# Fitting a nanobody to a cold shock domain

A phenylalanine, flanked by two others on an exposed β-sheet, marks this site on a bacterial cold shock domain-containing protein. Such domains typically bind single-stranded nucleic acids.

Target: MQGTIQSIRAERGFGFIRDSEGGDVFFHRSALANPDTFNTLEVGMVVEFEPESGPKGARAAKITVIP

Starting nanobody: DVQLVESGGGVVQPGGSLRLSCVASGYYFSVYSMGWYRQAPGKEREKVAHITDEGSTDYADSAKGRFTISRDESKNTVYLQMNSLRPEDTAAYYCRAENPYLGRYYWGQGTLVTVSS

Here is the predicted structure of the unmutated complex.
């Protein structure tokens, strides 16, 4: 699934992706294929991710930046 | 999709207690601020209580000392414990979820509380 970075909270290690349906999906830096790239993320970047659903809510997993 | 479902409203005598619940789904609960609002007939909707994602609470003057907001991360639920209820507490009570990082918020459909003798 593709989406666009909408918000980043670097000091807390998380952000939000806007998905193709207009929803906001939480992600943690640990969901990046390389967590060290978290500090290179910018609002407006396009990413590929796997959505996860569960009793605690929806989040993005296996995130990669699309050049 | 964000969904908020309130429950626990009802009819109670003055001095009684009720506990409202708001079960949240469709988002990552722990990063949202949560609040309770109320609207009496013919009045504007007003904030009653608010709890941040880090657990800090804030209350309207009318609720202080009588109402307690809390959250249970394991159940994706926010509560409003209402004690020493008065007839002026009669209102529809609404749960609100706010994403403070995006400036977006969502409302429940409300639960009715009636305080009468």
């Amino acid at each position: 699934m593709q989406g666009t970075i909408q918000s980043i909270r670097a000091e807390r290690g998380f952000g939000f992706i806007r998905d193709s349906e207009g929803g906001d999906v939480f992600f943690h830096r640990s969901a990046l294929a390389n967590p060290d790239t978290f500090n290179t993320l910018e609002v407006g970047m396009v990413v590929e991710f796997e959505p996860e659903s569960g009793p605690k809510g929806a989040r993005a997993a296996k995130i990669t930046v699309i050049p | 999709d964000v969904q908020l479902v309130e429950s626990g409203g009802g009819v109670v005598q003055p001095g009684g207690s009720l506990r409202l619940s708001c079960v949240a789904s469709g988002y990552y609960f722990s990063v949202y601020s949560m609040g309770w609002y109320r609207q009496a007939p013919g009045k504007e909707r007003e904030k009653v209580a608010h709890i941040t994602d880090e657990g800090s609470t804030d209350y309207a003057d009318s609720a202080k000392g009588r109402f307690t907001i809390s959250r249970d991360e394991s159940k994706n639920t926010v509560y409003l414990q209402m004690n020493s209820l008065r007839p002026e507490d009669t209102a529809a009570y609404y749960c609100r979820a706010e994403n403070p990082y995006l400036g977006r918020y969502y409302w429940g459909q409300g639960t009715l509380v009636t305080v009468s003798s």

Every structure and binding change here is a computer prediction, not an observation. Numbering runs sequentially along each chain, without an antibody scheme. Substitutions are always in the binder, and each trial is compared with the working design, the best so far.

## CDR1 and CDR3 against the sheet

Problem 1. The starting nanobody has no reliable placement on the target, so its contacts are unknown. What follows from changing tyrosine 27 to asparagine and tyrosine 28 to tryptophan in CDR1, and asparagine 99 to tyrosine in CDR3?

Solution. The variant scores above the start and becomes the working design. Asn27 rests against target Lys56 and Gly57. Trp28 lies against both, along with target Phe16, Phe26 and Arg59, and hydrogen-bonds to the backbone of Lys56 and Ala58. Tyr99 hydrogen-bonds to target Ser7 and meets Arg9, Phe14 and Phe16. Covering exposed phenylalanines with aromatic rings probably helps, though the substitutions share the credit.

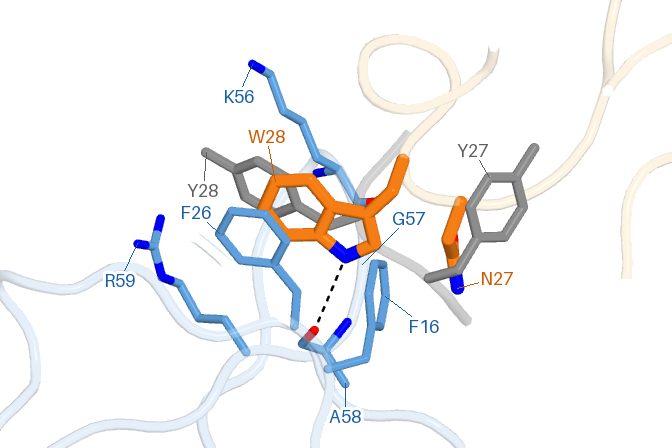
Tyrosine 28 to tryptophan and tyrosine 27 to asparagine near target Phe16, Phe26 and Lys56, with old side chains gray, new ones orange and target residues blue. In every panel, a dashed line is a polar contact in that particular model; the description keeps to bonds found in a majority of the models.

Problem 2. Binder Val31 touches target Phe14, Phe16 and Phe26, while Tyr101 leans on and hydrogen-bonds to target Arg9. How do valine 31 to threonine and tyrosine 101 to glutamate fare?

Solution. The pair is predicted to stabilize the complex greatly and is carried forward. Thr31 keeps the phenylalanine contacts and adds a backbone hydrogen bond to Arg9. Glu101 forms a salt bridge with Arg9 and a backbone hydrogen bond to target Gln6. Charge pairing plausibly contributes, but neither substitution is isolated, and other contacts shift: binder Glu54 loses its salt bridge with target Arg12.

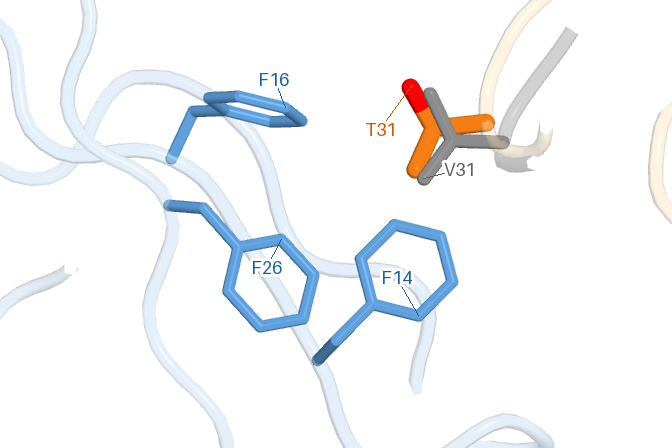
Valine 31 to threonine beside target Phe14, Phe16 and Phe26.

## CDR2 and its neighboring loops

Problem 3. Binder Ser56 in CDR2 has no lasting contact with the target. What does serine 56 to arginine do?

Solution. The score is essentially level, so the working design stays. Arginine finds no steady partner either, which likely explains the indifference.

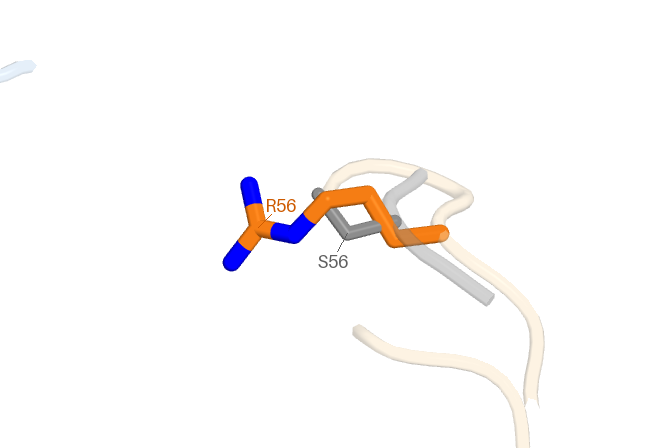
Serine 56 to arginine, with no target residue close enough to draw.

Problem 4. Binder Ser30 grazes target Arg12, and Asp53 forms salt bridges with Arg9 and Arg12. Tyr99 hydrogen-bonds to target Ser7 and lies against Arg9 and Phe16. What about serine 30 to glutamine, aspartate 53 to tyrosine and tyrosine 99 to histidine?

Solution. This is a far poorer predicted binder and is dropped. The model cannot place it reliably. Removing the charge between the arginines and shrinking the ring at 99 are both plausible causes.

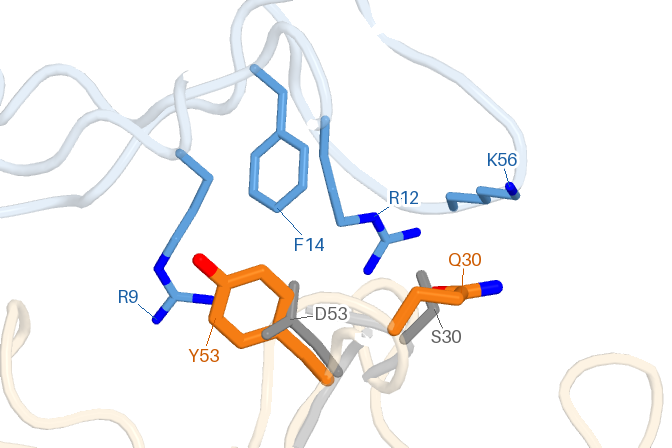
Aspartate 53 to tyrosine and serine 30 to glutamine, overlaid on the earlier pose near target Arg9, Arg12 and Phe14.

## The phenylalanine cluster and its borders

Problem 5. Binder Trp28 spans target Phe16, Phe26, Lys56 and Gly57. Arg104 forms a salt bridge with target Asp24 but sits near the like-charged Arg18. How do tryptophan 28 to phenylalanine and arginine 104 to tyrosine compare?

Solution. The variant is inferior by the score and is set aside. Phe28 keeps the packing but loses the hydrogen bonds to the target backbone, and Tyr104 offers Asp24 only a hydrogen bond. Either loss could be responsible.

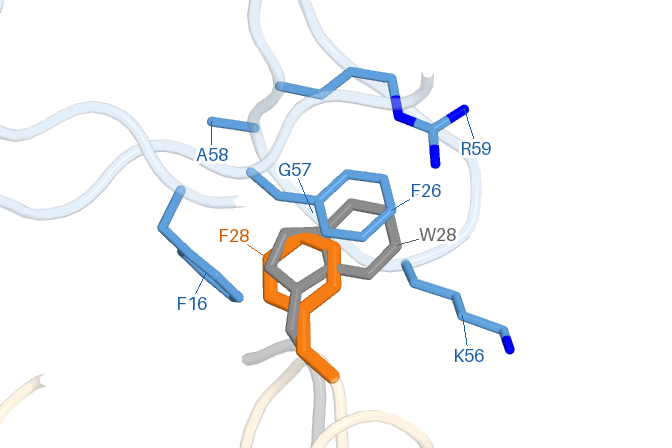
Tryptophan 28 to phenylalanine near target Phe16, Phe26, Lys56 and Ala58.

Problem 6. Binder Thr31 touches the phenylalanines and bonds to target Arg9. Leu102 nestles against target Gln6, Phe16 and Asp24, with a backbone hydrogen bond to Arg18, and Arg104 pairs with Asp24. What follows from threonine 31 to proline, leucine 102 to alanine and arginine 104 to glutamine?

Solution. The set is computed to be strongly unfavorable and is not kept. Pro31 still meets the phenylalanines but loses the Arg9 bond, Ala102 only brushes the target, and Gln104 touches Asp24 without a salt bridge. These losses probably outweigh the new contacts elsewhere in CDR1.

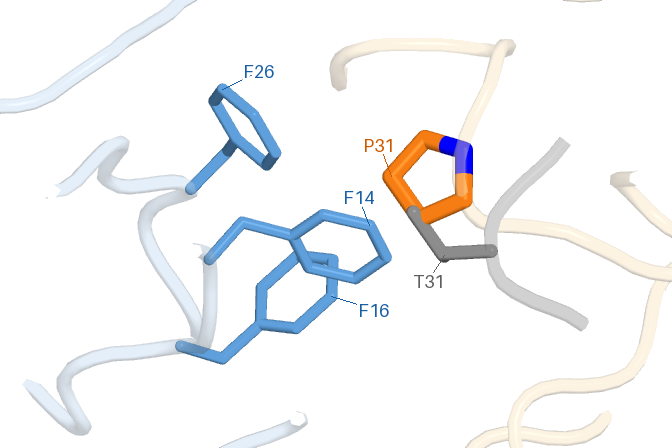
Threonine 31 to proline beside target Phe14, Phe16 and Phe26.

Problem 7. Binder Trp28 and Leu102 both touch target Phe16. What is the effect of tryptophan 28 to phenylalanine with leucine 102 to histidine?

Solution. The pair scores far below the working design and is discarded. No dependable pose emerges. Disturbing both neighbors of Phe16 may be the cause, but this trial cannot separate them.

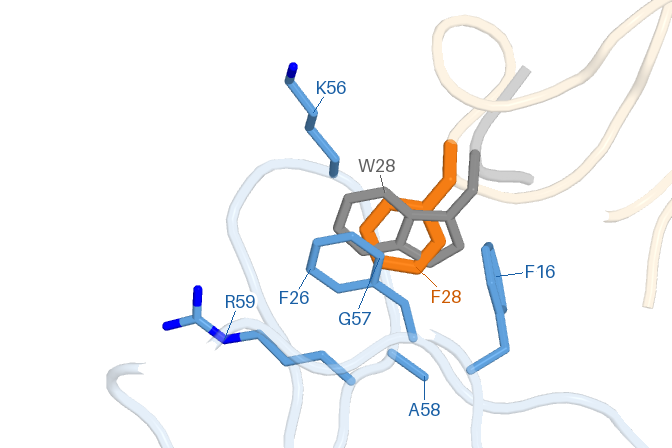
Tryptophan 28 to phenylalanine near target Phe16, Phe26 and Gly57.

Problem 8. Binder Leu102 meets target Gln6, Phe16 and Asp24 and bonds to Arg18 through its backbone. What does leucine 102 to proline do alone?

Solution. It is predicted to destabilize the complex severely, leaving the placement uncertain, so leucine stays. Proline lacks leucine's reach and constrains the backbone, and either could spoil the fit.

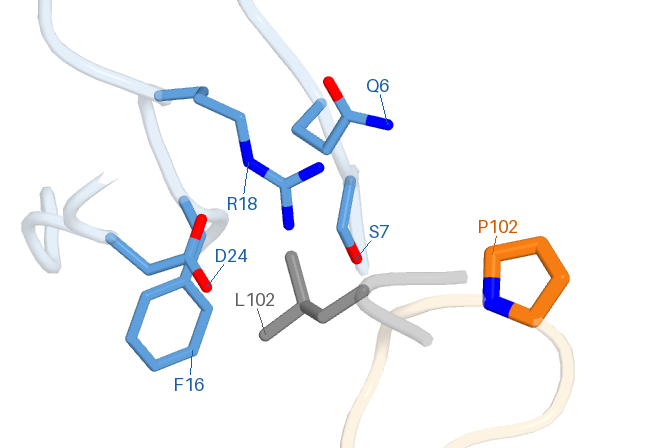
Leucine 102 to proline, overlaid on the earlier pose near target Gln6, Phe16, Arg18 and Asp24.

Problem 9. Binder Tyr99 lies against target Ser7, Arg9 and Phe16. How does tyrosine 99 to aspartate fare?

Solution. The result is a much poorer predicted binder with no settled pose, and tyrosine stays. Aspartate could in principle pair with Arg9, but this position seems to need a broad ring more than a charge.

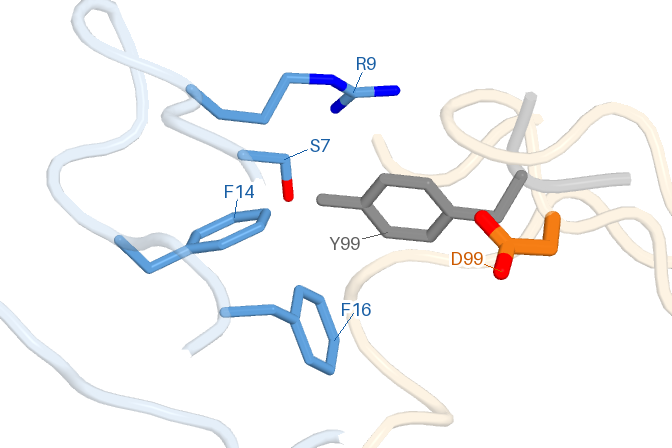
Tyrosine 99 to aspartate near target Ser7, Arg9, Phe14 and Phe16.

Problem 10. Binder Trp28 reaches from target Phe16 and Phe26 to the backbone of Lys56 and Ala58. What about tryptophan 28 to methionine?

Solution. Methionine scores below tryptophan and is not adopted. It touches only Phe26, and binder Asn27 loses contact with target Gly57. Hydrophobicity alone seems insufficient: like phenylalanine, methionine lacks the indole's breadth and its hydrogen-bonding NH.

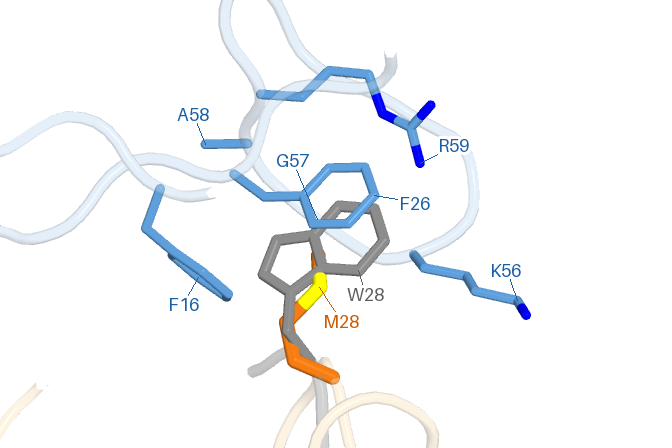
Tryptophan 28 to methionine near target Phe16, Phe26, Lys56 and Ala58.

Problem 11. Binder Glu54 rests on target Arg12 near the like-charged Glu11, and Tyr99 covers Ser7, Arg9 and Phe16. What follows from glutamate 54 to aspartate and tyrosine 99 to alanine?

Solution. Far inferior by the score, the variant has no trustworthy pose and is dropped. The missing ring is the likelier cause, given the previous change at 99, though Asp54 may contribute.

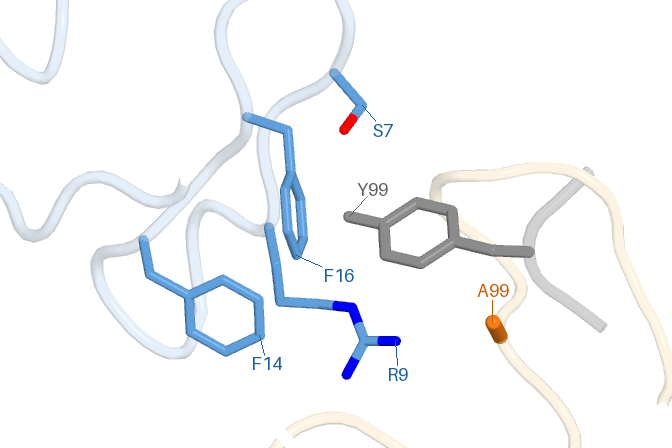
Tyrosine 99 to alanine near target Ser7, Arg9, Phe14 and Phe16.

Problem 12. Binder Leu102 sits among target Gln6, Phe16 and Asp24. What does leucine 102 to histidine do by itself?

Solution. It is computed to be highly unfavorable, with no reliable placement, so leucine remains. This substitution alone could therefore account for trial 7. A flat, polar ring apparently fits this spot less well than a branched aliphatic chain.

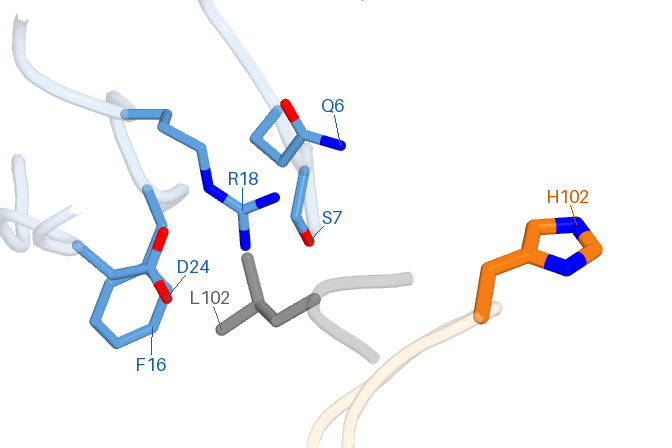
Leucine 102 to histidine, overlaid on the earlier pose near target Gln6, Phe16, Arg18 and Asp24.

## The arginine patch and the rim

Problem 13. Binder Phe29 in CDR1 makes no steady contact with the target. How does phenylalanine 29 to leucine compare?

Solution. Leucine gives a better predicted binder and joins the working design. It has no lasting target contact either. Binder Asn27 loses its contact with target Lys56, and Asp53 its backbone bond to Arg12. The contacts do not explain the gain, which might come from packing beneath the loop.

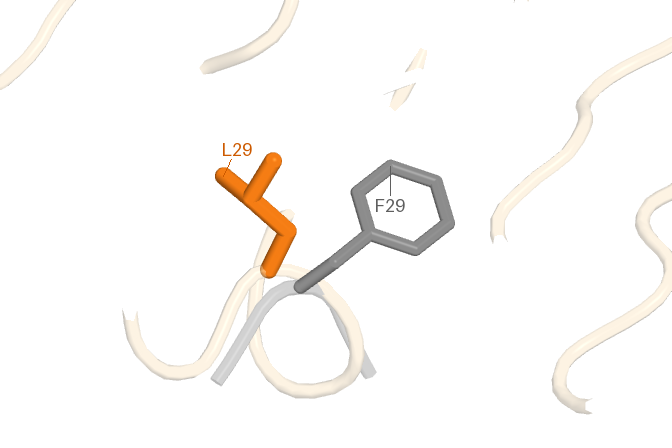
Phenylalanine 29 to leucine, with no target residue close enough to draw.

Problem 14. Binder Tyr99 lies against target Arg9, and Glu101 forms a salt bridge with it. What is the effect of tyrosine 99 to asparagine and glutamate 101 to threonine?

Solution. The pair scores far below the working design and is discarded. The pose becomes uncertain, perhaps because Arg9 loses a ring and a countercharge together.

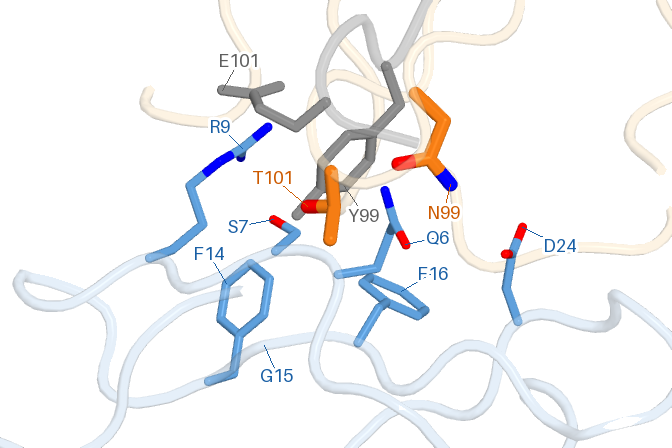
Glutamate 101 to threonine and tyrosine 99 to asparagine, overlaid on the earlier pose near target Ser7, Arg9 and Phe16.

Problem 15. Binder Ser56 still has no steady target contact. With Leu29 present, what does serine 56 to arginine do?

Solution. The change is computed to be roughly neutral, and serine stays. Arginine again engages nothing consistently, suggesting that this position lies outside the interface.

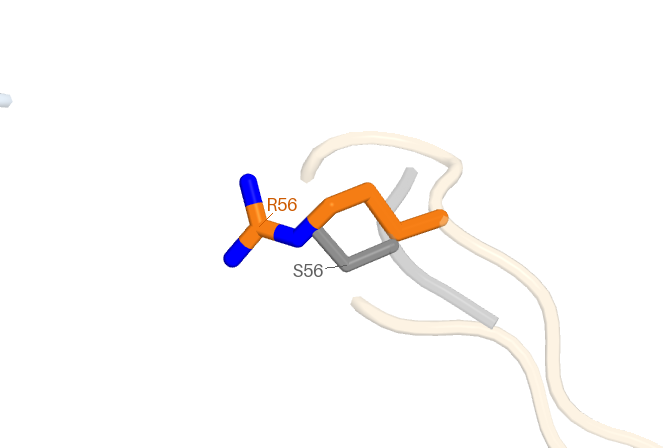
Serine 56 to arginine, with no target residue within drawing range.

Problem 16. Binder Gly26 skims target Lys56, and Glu54 rests on Arg12. Arg104 pairs with target Asp24 and hydrogen-bonds to the Gly22 backbone. What about glycine 26 to threonine, glutamate 54 to aspartate and arginine 104 to asparagine?

Solution. Together they are predicted to destabilize the complex substantially and are not kept. Thr26 has no steady contact, Asp54 scarcely reaches Arg12, and Asn104 only grazes Asp24. Shorter side chains and the lost salt bridge probably matter, though their shares are unknown.

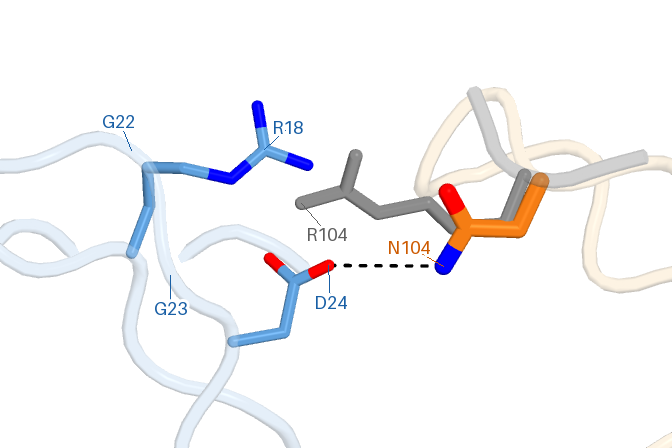
Arginine 104 to asparagine near target Arg18, Gly22 and Asp24.

Problem 17. Binder Asn27 touches target Gly57, Leu29 has no steady target contact, and Arg104 holds target Asp24 and Gly22. How do asparagine 27 to tyrosine, leucine 29 to phenylalanine and arginine 104 to proline fare?

Solution. The variant is markedly inferior by the score, cannot be placed with confidence and is dropped. It undoes the gain at 29, adds bulk at 27 and removes the charge at 104, any of which may contribute.

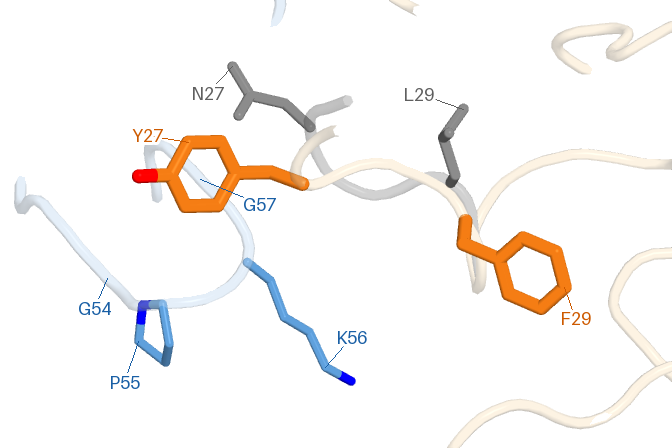
Asparagine 27 to tyrosine and leucine 29 to phenylalanine, overlaid on the earlier pose near target Pro55, Lys56 and Gly57.

## The whole interface

The best design comes from trial 13 and carries Asn27, Trp28, Leu29, Thr31, Tyr99 and Glu101. It scores far above the start, and its interface is predicted with confidence.

Final nanobody: DVQLVESGGGVVQPGGSLRLSCVASGNWLSTYSMGWYRQAPGKEREKVAHITDEGSTDYADSAKGRFTISRDESKNTVYLQMNSLRPEDTAAYYCRAEYPELGRYYWGQGTLVTVSS

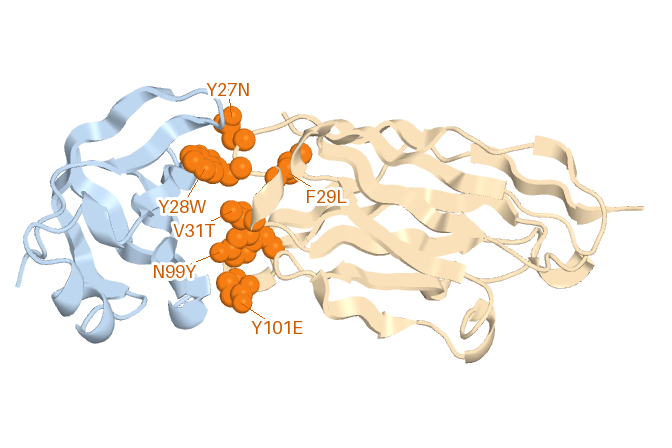
The final complex, with the target pale blue, the binder pale orange and side chains that differ from the start as orange spheres.

The predictions favor surrounding target Phe16 with binder Trp28, Thr31, Tyr99 and Leu102. Single substitutions support tryptophan at 28, which also bonds to the target backbone, tyrosine at 99 and leucine at 102. Leucine is also preferred at 29, for unclear reasons, while 56 accepts serine or arginine.

Around this core, the predictions favor complementary charges: binder Asp53 for target Arg9 and Arg12, Glu101 for Arg9, and Arg104 for Asp24. These, like Asn27, Thr31 and Glu54, were tested only in combination, so their individual value is less certain. The changes to avoid, by these predictions, are smaller side chains at 28 or 99, proline or histidine at 102, and probably any that remove the salt bridges.